# Shaping a minibinder for an OmpR family response regulator

The target, a DNA-binding response regulator of the OmpR family (possibly a single domain of it): MPYTILVADDEPAIRTMLEVILSADGHEIVAVPDGKAALDYLRDHTPDVMLLDIKMPHMDGFEICSRVKRVKRLRDTPVLLLTGFDDDQTRDHAKLVGADDIVYKPLSGKNLRGRVNQLVAARRP

The starting design, a 66-residue minibinder: SLQEAIDHMRKLFKKFGFEDISDEDIEYFLNKLVKSEELSEWLLKRFKGEKGETVIRIKETLKAHQ

The two are predicted to dock like this:
Amino acid sequence: MPYTILVADDEPAIRTMLEVILSADGHEIVAVPDGKAALDYLRDHTPDVMLLDIKMPHMDGFEICSRVKRVKRLRDTPVLLLTGFDDDQTRDHAKLVGADDIVYKPLSGKNLRGRVNQLVAARRP
Amino acid sequence: SLQEAIDHMRKLFKKFGFEDISDEDIEYFLNKLVKSEELSEWLLKRFKGEKGETVIRIKETLKAHQ
Repeated sequence: MPYTILVADDEPAIRTMLEVILSADGHEIVAVPDGKAALDYLRDHTPDVMLLDIKMPHMDGFEICSRVKRVKRLRDTPVLLLTGFDDDQTRDHAKLVGADDIVYKPLSGKNLRGRVNQLVAARRP
Repeated sequence: SLQEAIDHMRKLFKKFGFEDISDEDIEYFLNKLVKSEELSEWLLKRFKGEKGETVIRIKETLKAHQ
């Protein structure tokens, strides 16, 4: 059963590799280059999972997550944040904005797929 | 060879923070690389010298097999 995953990352090679990794389980991947494109997509669509890089130009993943969690249609969509910074401030900020998971680089393809699948499964009892 | 392209691309992806990526996933990425001028240009801009030449060789090798 295919799910739709929104992926936001501003580096084309990273965005493409995330798409490759997550497509292996047959999911539909909507990949966008920045926060504006993510919000534009979310205006008319409700993905099953969101995977957001924190560091993006103009609007970072924390801001997108915060906005998503304030919108009734979107607040139950799991949000996974990606970061290269494993520190208390990043972890506390992710919790404050309501992120459902946070994954630290370096990224393992198998681990990332597992984390995403766990979030999807939690929404479909 | 295809395996050589996979091995080189794995090394490049370690620089981007990816590890334990399967050969199958990297091969799939390489197929997307051949089809995308934007992705190719981004990689060539990001990597210079020997690594840039490797990206060019990978793209040319893969196009010859299609």

The site on the target combines a helix running from Pro12 to Ile21, the preceding Glu11, a loop from Lys105 to Ser108, and the beginning of the next helix. The binder covers it with its first three helices and the loop between helices 1 and 2.

All structures and binding outcomes here are computed, not measured. Each round mutates the best design so far, called the parent.

## Round 1

Q: What do p.Asp20Thr in the binder's loop and p.Lys32Asn in helix 2 do together?

A: They make a far poorer predicted binder, so the starting design remains the parent. Lys32 rests against target Thr16 and Val20, while Asp20 only grazes target Ser108 and Gly109. The variant cannot be placed reliably on the target. Losing lysine's long side chain may matter, but the two mutations cannot be separated.

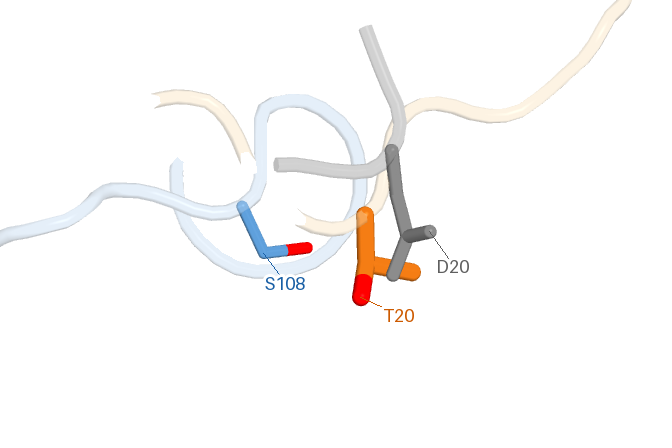
Binder p.Asp20Thr near target Ser108, with the old side chain in gray, the new one in orange and the target in blue. In every panel, a dashed line is a polar contact in that particular model; the text goes by what most predictions agree on, which may be fewer bonds.

## Round 2

Q: How does the design respond to p.Phe13Leu in helix 1 with p.Glu19Lys in the loop?

A: It is a better predicted binder and becomes the parent. Leu13 meets target Met17 as phenylalanine did. Lys19 retains the packing against target Pro106 and the backbone hydrogen bond to Leu107, and also reaches target Ser108. That added contact or the reversed charge may help, though the leucine could contribute too.

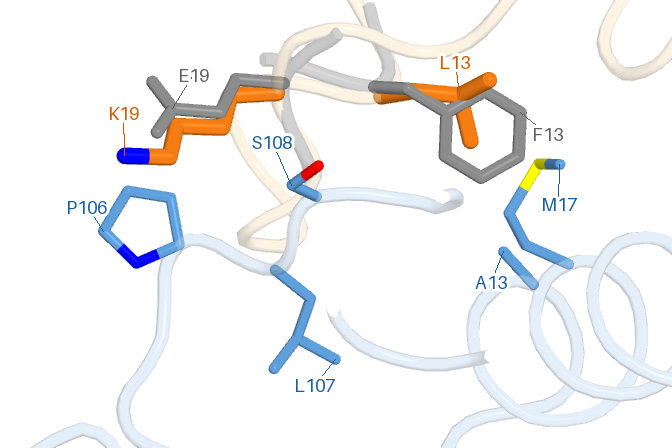
Binder p.Phe13Leu and p.Glu19Lys with target Ala13, Met17 and Pro106 to Ser108.

## Round 3

Q: What happens when the loop takes p.Gly17Ile and p.Lys19Gln?

A: The result is a poorer predicted binder, and the parent stays. Both positions keep their backbone bonds to target Leu107. Ile17 adds packing against target Lys105 and Pro106, while Gln19 trades contact with target Ser108 for a backbone bond to Gly109. The added contacts do not explain the decline; perhaps the loop prefers glycine's conformational freedom.

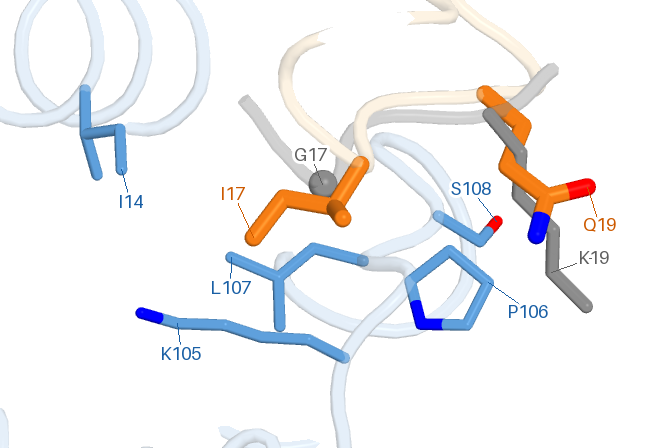
Binder p.Gly17Ile and p.Lys19Gln with target Ile14 and Lys105 to Ser108.

## Round 4

Q: What is the effect of p.Trp42Met in helix 3?

A: Predicted binding is about the same, and the mutation is not kept. Tryptophan spans target Glu11, Pro12 and Ala13, whereas methionine touches only Pro12. The salt bridge from binder Glu38 to target Arg15 also disappears, so neither it nor the broad ring seems essential.

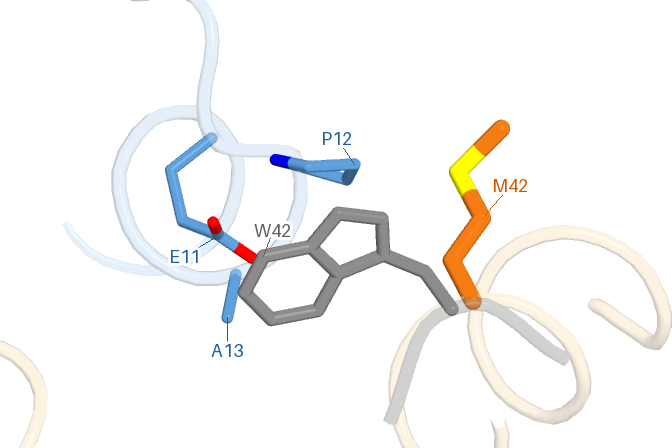
Binder p.Trp42Met beside target Glu11, Pro12 and Ala13.

## Round 5

Q: And p.Trp42Tyr at the same position?

A: Tyrosine gives a better predicted binder and is carried forward. It stays against target Pro12 and hydrogen bonds to target Glu11, where tryptophan only packed. Contact with target Ala13 lapses, as does binder Glu38's salt bridge. A hydroxyl is a natural partner for a carboxylate, but that does not establish the new bond as the cause.

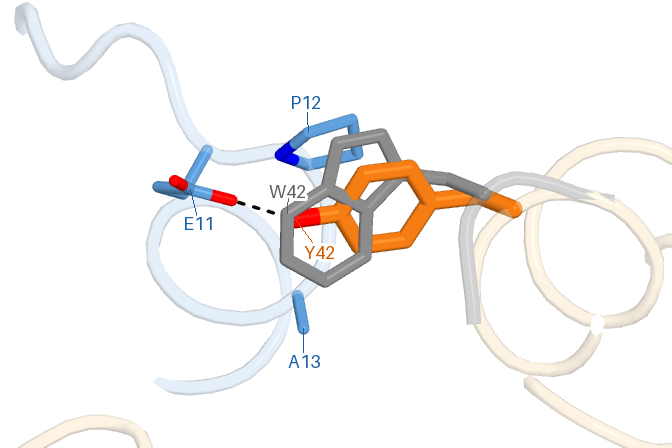
Binder p.Trp42Tyr beside target Glu11, Pro12 and Ala13.

## Round 6

Q: What does a charge reversal in helix 4, p.Lys63Glu, do?

A: The variant is a comparable predicted binder, so Lys63 stays. Neither side chain makes lasting contact with the target, which fits the lack of effect.

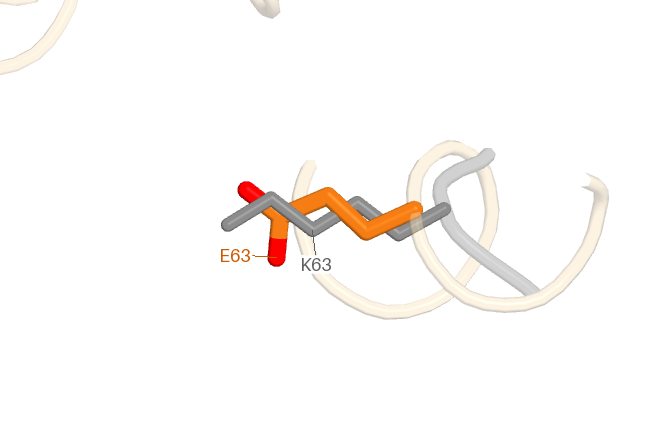
Binder p.Lys63Glu, with no target residue near enough to draw.

## Round 7

Q: How does p.Phe29Val in helix 2 fare?

A: This is a far poorer predicted binder, and it is set aside. The parent's Phe29 lies across Ala13, Thr16 and Met17 on the target helix. With valine, no dependable binding arrangement emerges. Valine is also hydrophobic, but is probably too short to cover that surface.

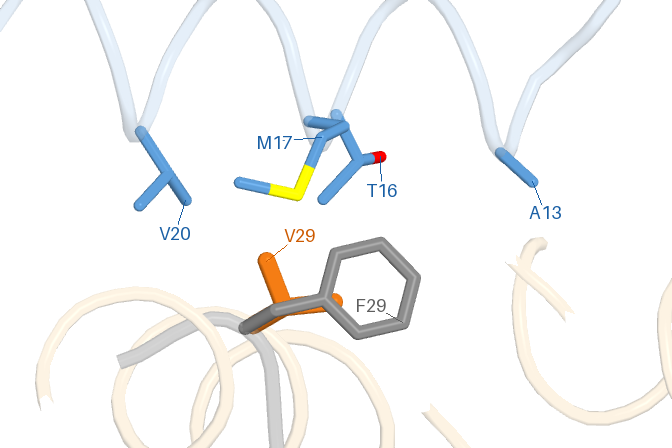
Binder p.Phe29Val with target Ala13, Thr16, Met17 and Val20.

## Round 8

Q: What follows from p.Tyr42Ala in helix 3?

A: Predicted binding hardly moves, and the parent keeps Tyr42. Alanine loses the hydrogen bond to target Glu11 but still touches Pro12. Meanwhile, binder Phe16 gains contact with target Glu11, binder Ile21 with target Met17, and binder Glu38 with target Arg15. These shifts may compensate; either way, tyrosine's hydrogen bond looks dispensable.

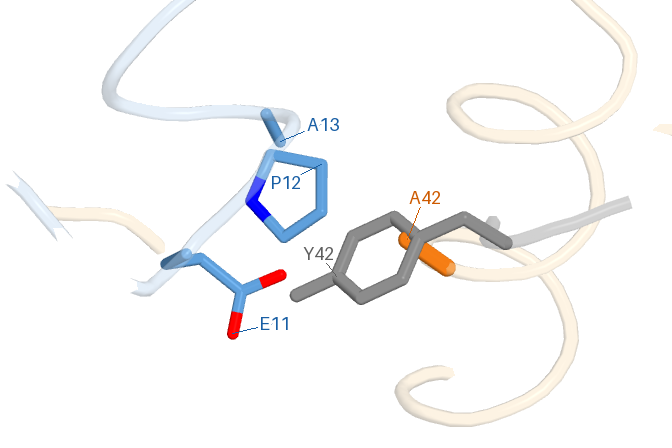
Binder p.Tyr42Ala beside target Glu11, Pro12 and Ala13.

## Round 9

Q: What comes of pairing p.Phe18Arg and p.Lys19Met in the loop?

A: A far poorer predicted binder results, and neither mutation is kept. Phe18 normally nestles among target Ile14, Met17, Leu18, Ile21 and Leu107, with Lys19 alongside the target loop. The variant has no trustworthy modelled complex. Putting a charge into that hydrophobic patch is the likeliest cause, although arginine is not tested alone.

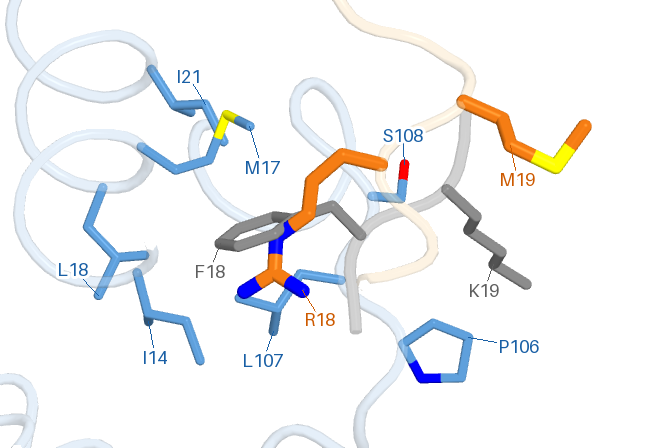
Binder p.Phe18Arg and p.Lys19Met with target Ile14, Met17, Leu18, Ile21 and Pro106 to Ser108.

## Round 10

Q: How do p.Lys32Ser in helix 2 and p.Tyr42Val in helix 3 compare with the parent?

A: The pair yields a poorer predicted binder and is dropped. In this parent, Lys32 lies against target Thr16 and Val20 and forms a salt bridge with target Glu19; serine merely brushes Thr16. Val42 keeps contact with target Pro12 but loses the bond to Glu11. Since alanine is tolerated at binder position 42, suspicion falls more on the serine, without proof.

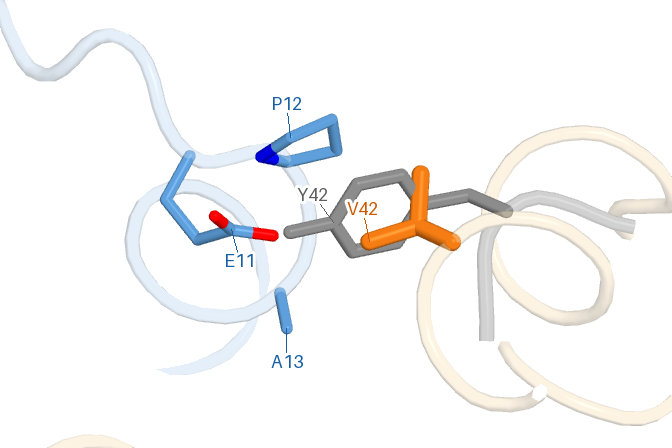
Binder p.Tyr42Val beside target Glu11, Pro12 and Ala13.

## Round 11

Q: What about p.Gly17Val in the loop with p.Tyr42Met in helix 3?

A: Together they make a far poorer predicted binder, leaving the parent in place. Val17 holds the backbone bond to target Leu107 and adds contact with Ile14. Met42 touches target Pro12 without bonding to Glu11. Methionine was tolerated in round 4, so the likelier problem is a branched residue straining the loop where glycine sat, an inference that also fits round 3.

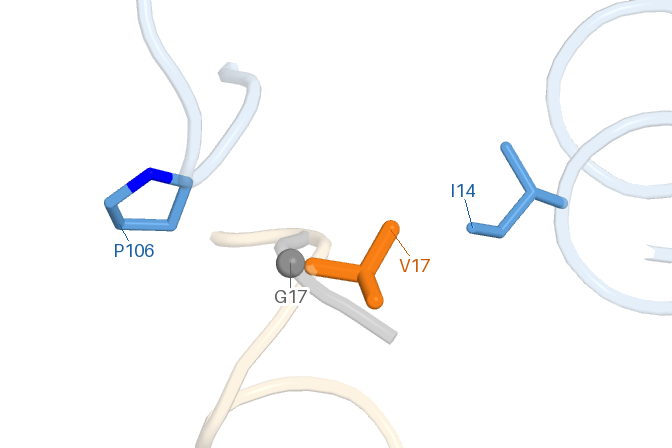
Binder p.Gly17Val with target Ile14 and Pro106.

## Round 12

Q: What does p.Phe29Leu do in helix 2?

A: Leucine makes a far poorer predicted binder, and Phe29 stays. It keeps contact with target Met17 and reaches Val20, but lets go of Ala13 and Thr16. Binder Lys32 also loses target Thr16, and binder Leu39 loses target Ala13. The flat ring seems to help seat its neighbours in a way that hydrophobicity alone does not.

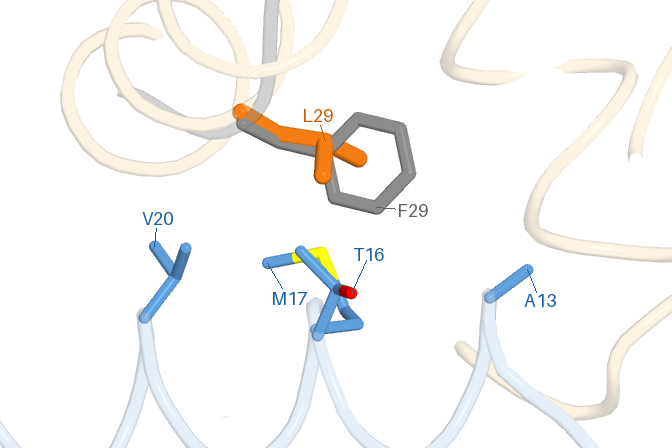
Binder p.Phe29Leu with target Ala13, Thr16, Met17 and Val20.

## Round 13

Q: How does a polar side chain behave there, with p.Phe29Gln?

A: The variant is a far poorer predicted binder and is discarded. Its position on the target is too uncertain to read contacts from. A flexible amide presumably cannot replace the ring's fit over target Ala13, Thr16 and Met17, and would be costly to bury.

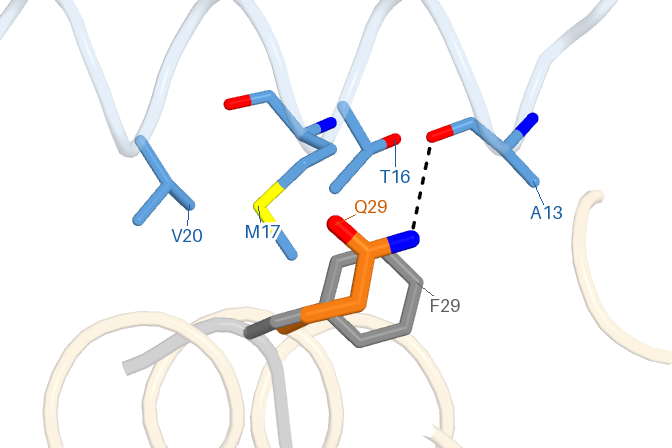
Binder p.Phe29Gln with target Ala13, Thr16, Met17 and Val20.

## Round 14

Q: What is the outcome of p.Lys32Arg in helix 2?

A: Arginine gives about as good a predicted binder, so lysine remains. The contact with target Thr16 and the salt bridge to target Glu19 survive, while the contact with Val20 goes. A long, positive side chain may be what counts, consistent with the declines in the pairs containing asparagine or serine here.

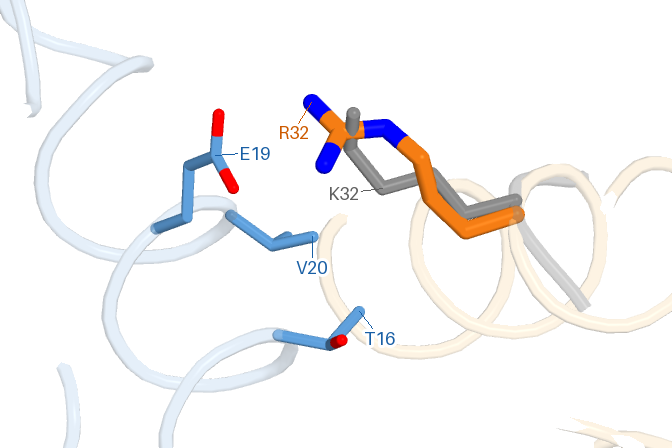
Binder p.Lys32Arg with target Thr16, Glu19 and Val20.

## Round 15

Q: What happens with p.Phe29Lys in helix 2 and p.Arg46Met in helix 3?

A: This combination is a far poorer predicted binder and goes no further. No convincing complex is modelled. In the parent, Arg46 only skims target Glu11, whereas Phe29 covers target Ala13, Thr16 and Met17. Given the other results at position 29, exchanging the ring for a charge is the probable cause.

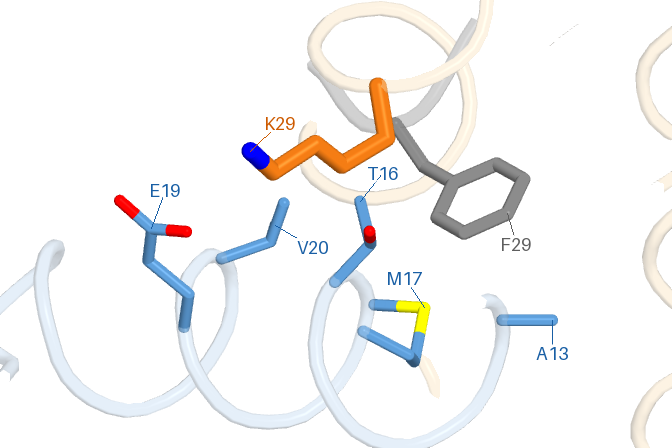
Binder p.Phe29Lys, laid onto the parent's pose, with target Ala13, Thr16, Met17, Glu19 and Val20.

## Round 16

Q: How does the design take p.Phe16Ile in helix 1 and p.Tyr28Ile in helix 2?

A: It becomes a better predicted binder, and both mutations enter the parent. Ile16 touches target Ala13 and Ile14, and Ile28 touches target Val20, just as the rings did. Elsewhere, binder Ile21 gains contact with target Met17, and binder Glu38 meets target Pro12 and forms a salt bridge with Arg15. Smaller hydrophobic side chains may let the binder settle more closely, but neither can be credited alone.

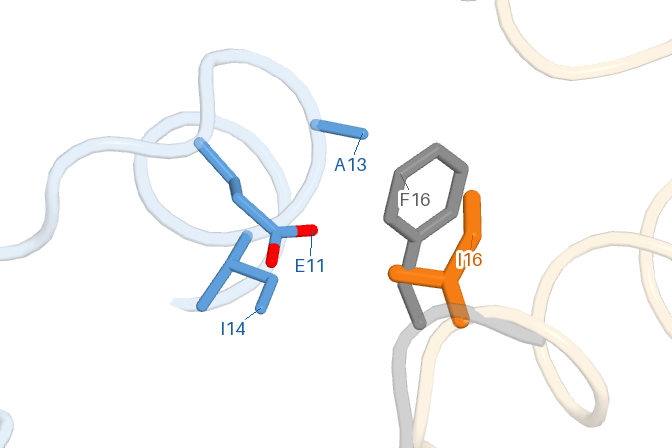
Binder p.Phe16Ile with target Glu11, Ala13 and Ile14.

## Round 17

Q: What does p.Tyr42Trp do in this parent?

A: The two are similar predicted binders, and Tyr42 is retained. Both rings cover target Glu11, Pro12 and Ala13, though only tyrosine hydrogen bonds to Glu11. Its advantage from round 5 does not recur, suggesting that the preference depends on the surrounding interface.

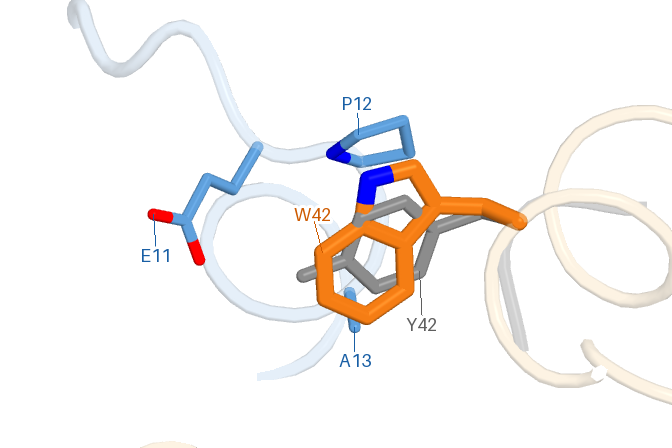
Binder p.Tyr42Trp beside target Glu11, Pro12 and Ala13.

## Round 18

Q: What is the effect of p.Lys51Glu in helix 4?

A: Glutamate makes a better predicted binder and is kept. Neither residue has a persistent contact with the target, so contacts do not explain the gain. Longer-range electrostatics or an effect on the binder's own fold is possible.

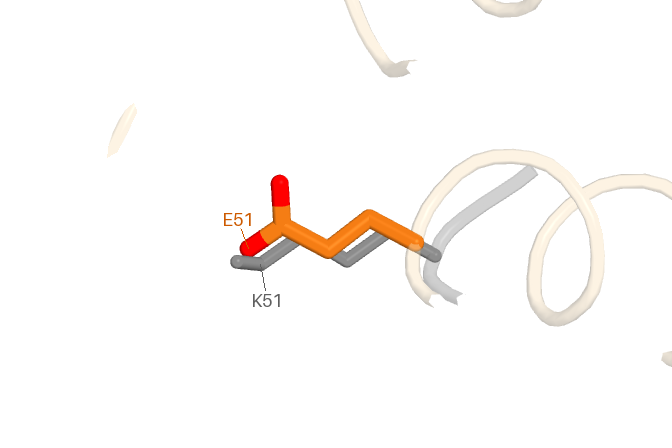
Binder p.Lys51Glu, with no target residue near enough to draw.

## The final design

The best design comes from round 18 and carries p.Phe13Leu, p.Phe16Ile, p.Glu19Lys, p.Tyr28Ile, p.Trp42Tyr and p.Lys51Glu. It is a far better predicted binder than the start, with a confidently modelled interface.

Its sequence: SLQEAIDHMRKLLKKIGFKDISDEDIEIFLNKLVKSEELSEYLLKRFKGEEGETVIRIKETLKAHQ

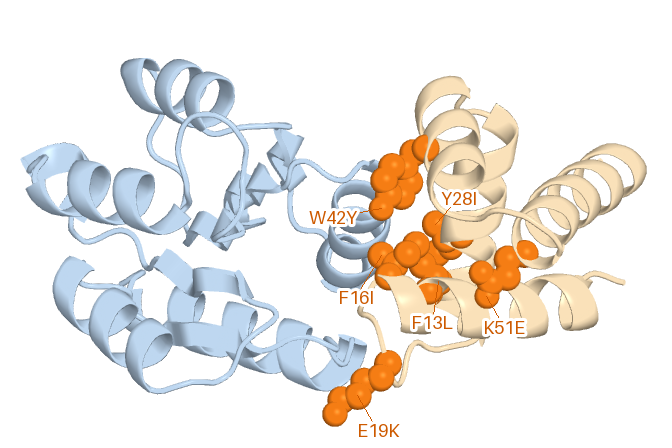
The final complex, with the target in pale blue, the binder in pale orange and side chains that differ from the start as orange spheres.

## What this target wants from a binder

The predictions favor an interface built around two binder phenylalanines. Phe29 covers target Ala13, Thr16 and Met17, and even leucine is a poor substitute. Phe18 fills the hydrophobic patch between the target helix and Leu107, though its only test comes from a paired mutation.

In the binder's loop, they favor Gly17 and Lys19, whose backbones hydrogen bond to target Leu107. Binder position 32 appears to suit lysine or arginine, which can lie along target Thr16 and reach Glu19. Binder Asp25, paired with target Arg113, and binder Leu39, against the target helix, are present from start to finish but untested.

Around this core, the best predicted binder uses leucine or isoleucine at positions 13, 16 and 28, with glutamate at 51 away from the interface. Position 42 is permissive: tyrosine has an edge in one setting, but every residue tried reaches target Pro12.

The predictions argue against replacing Phe29 and, less directly, against a charge at binder position 18, a branched side chain at 17 or a short polar one at 32.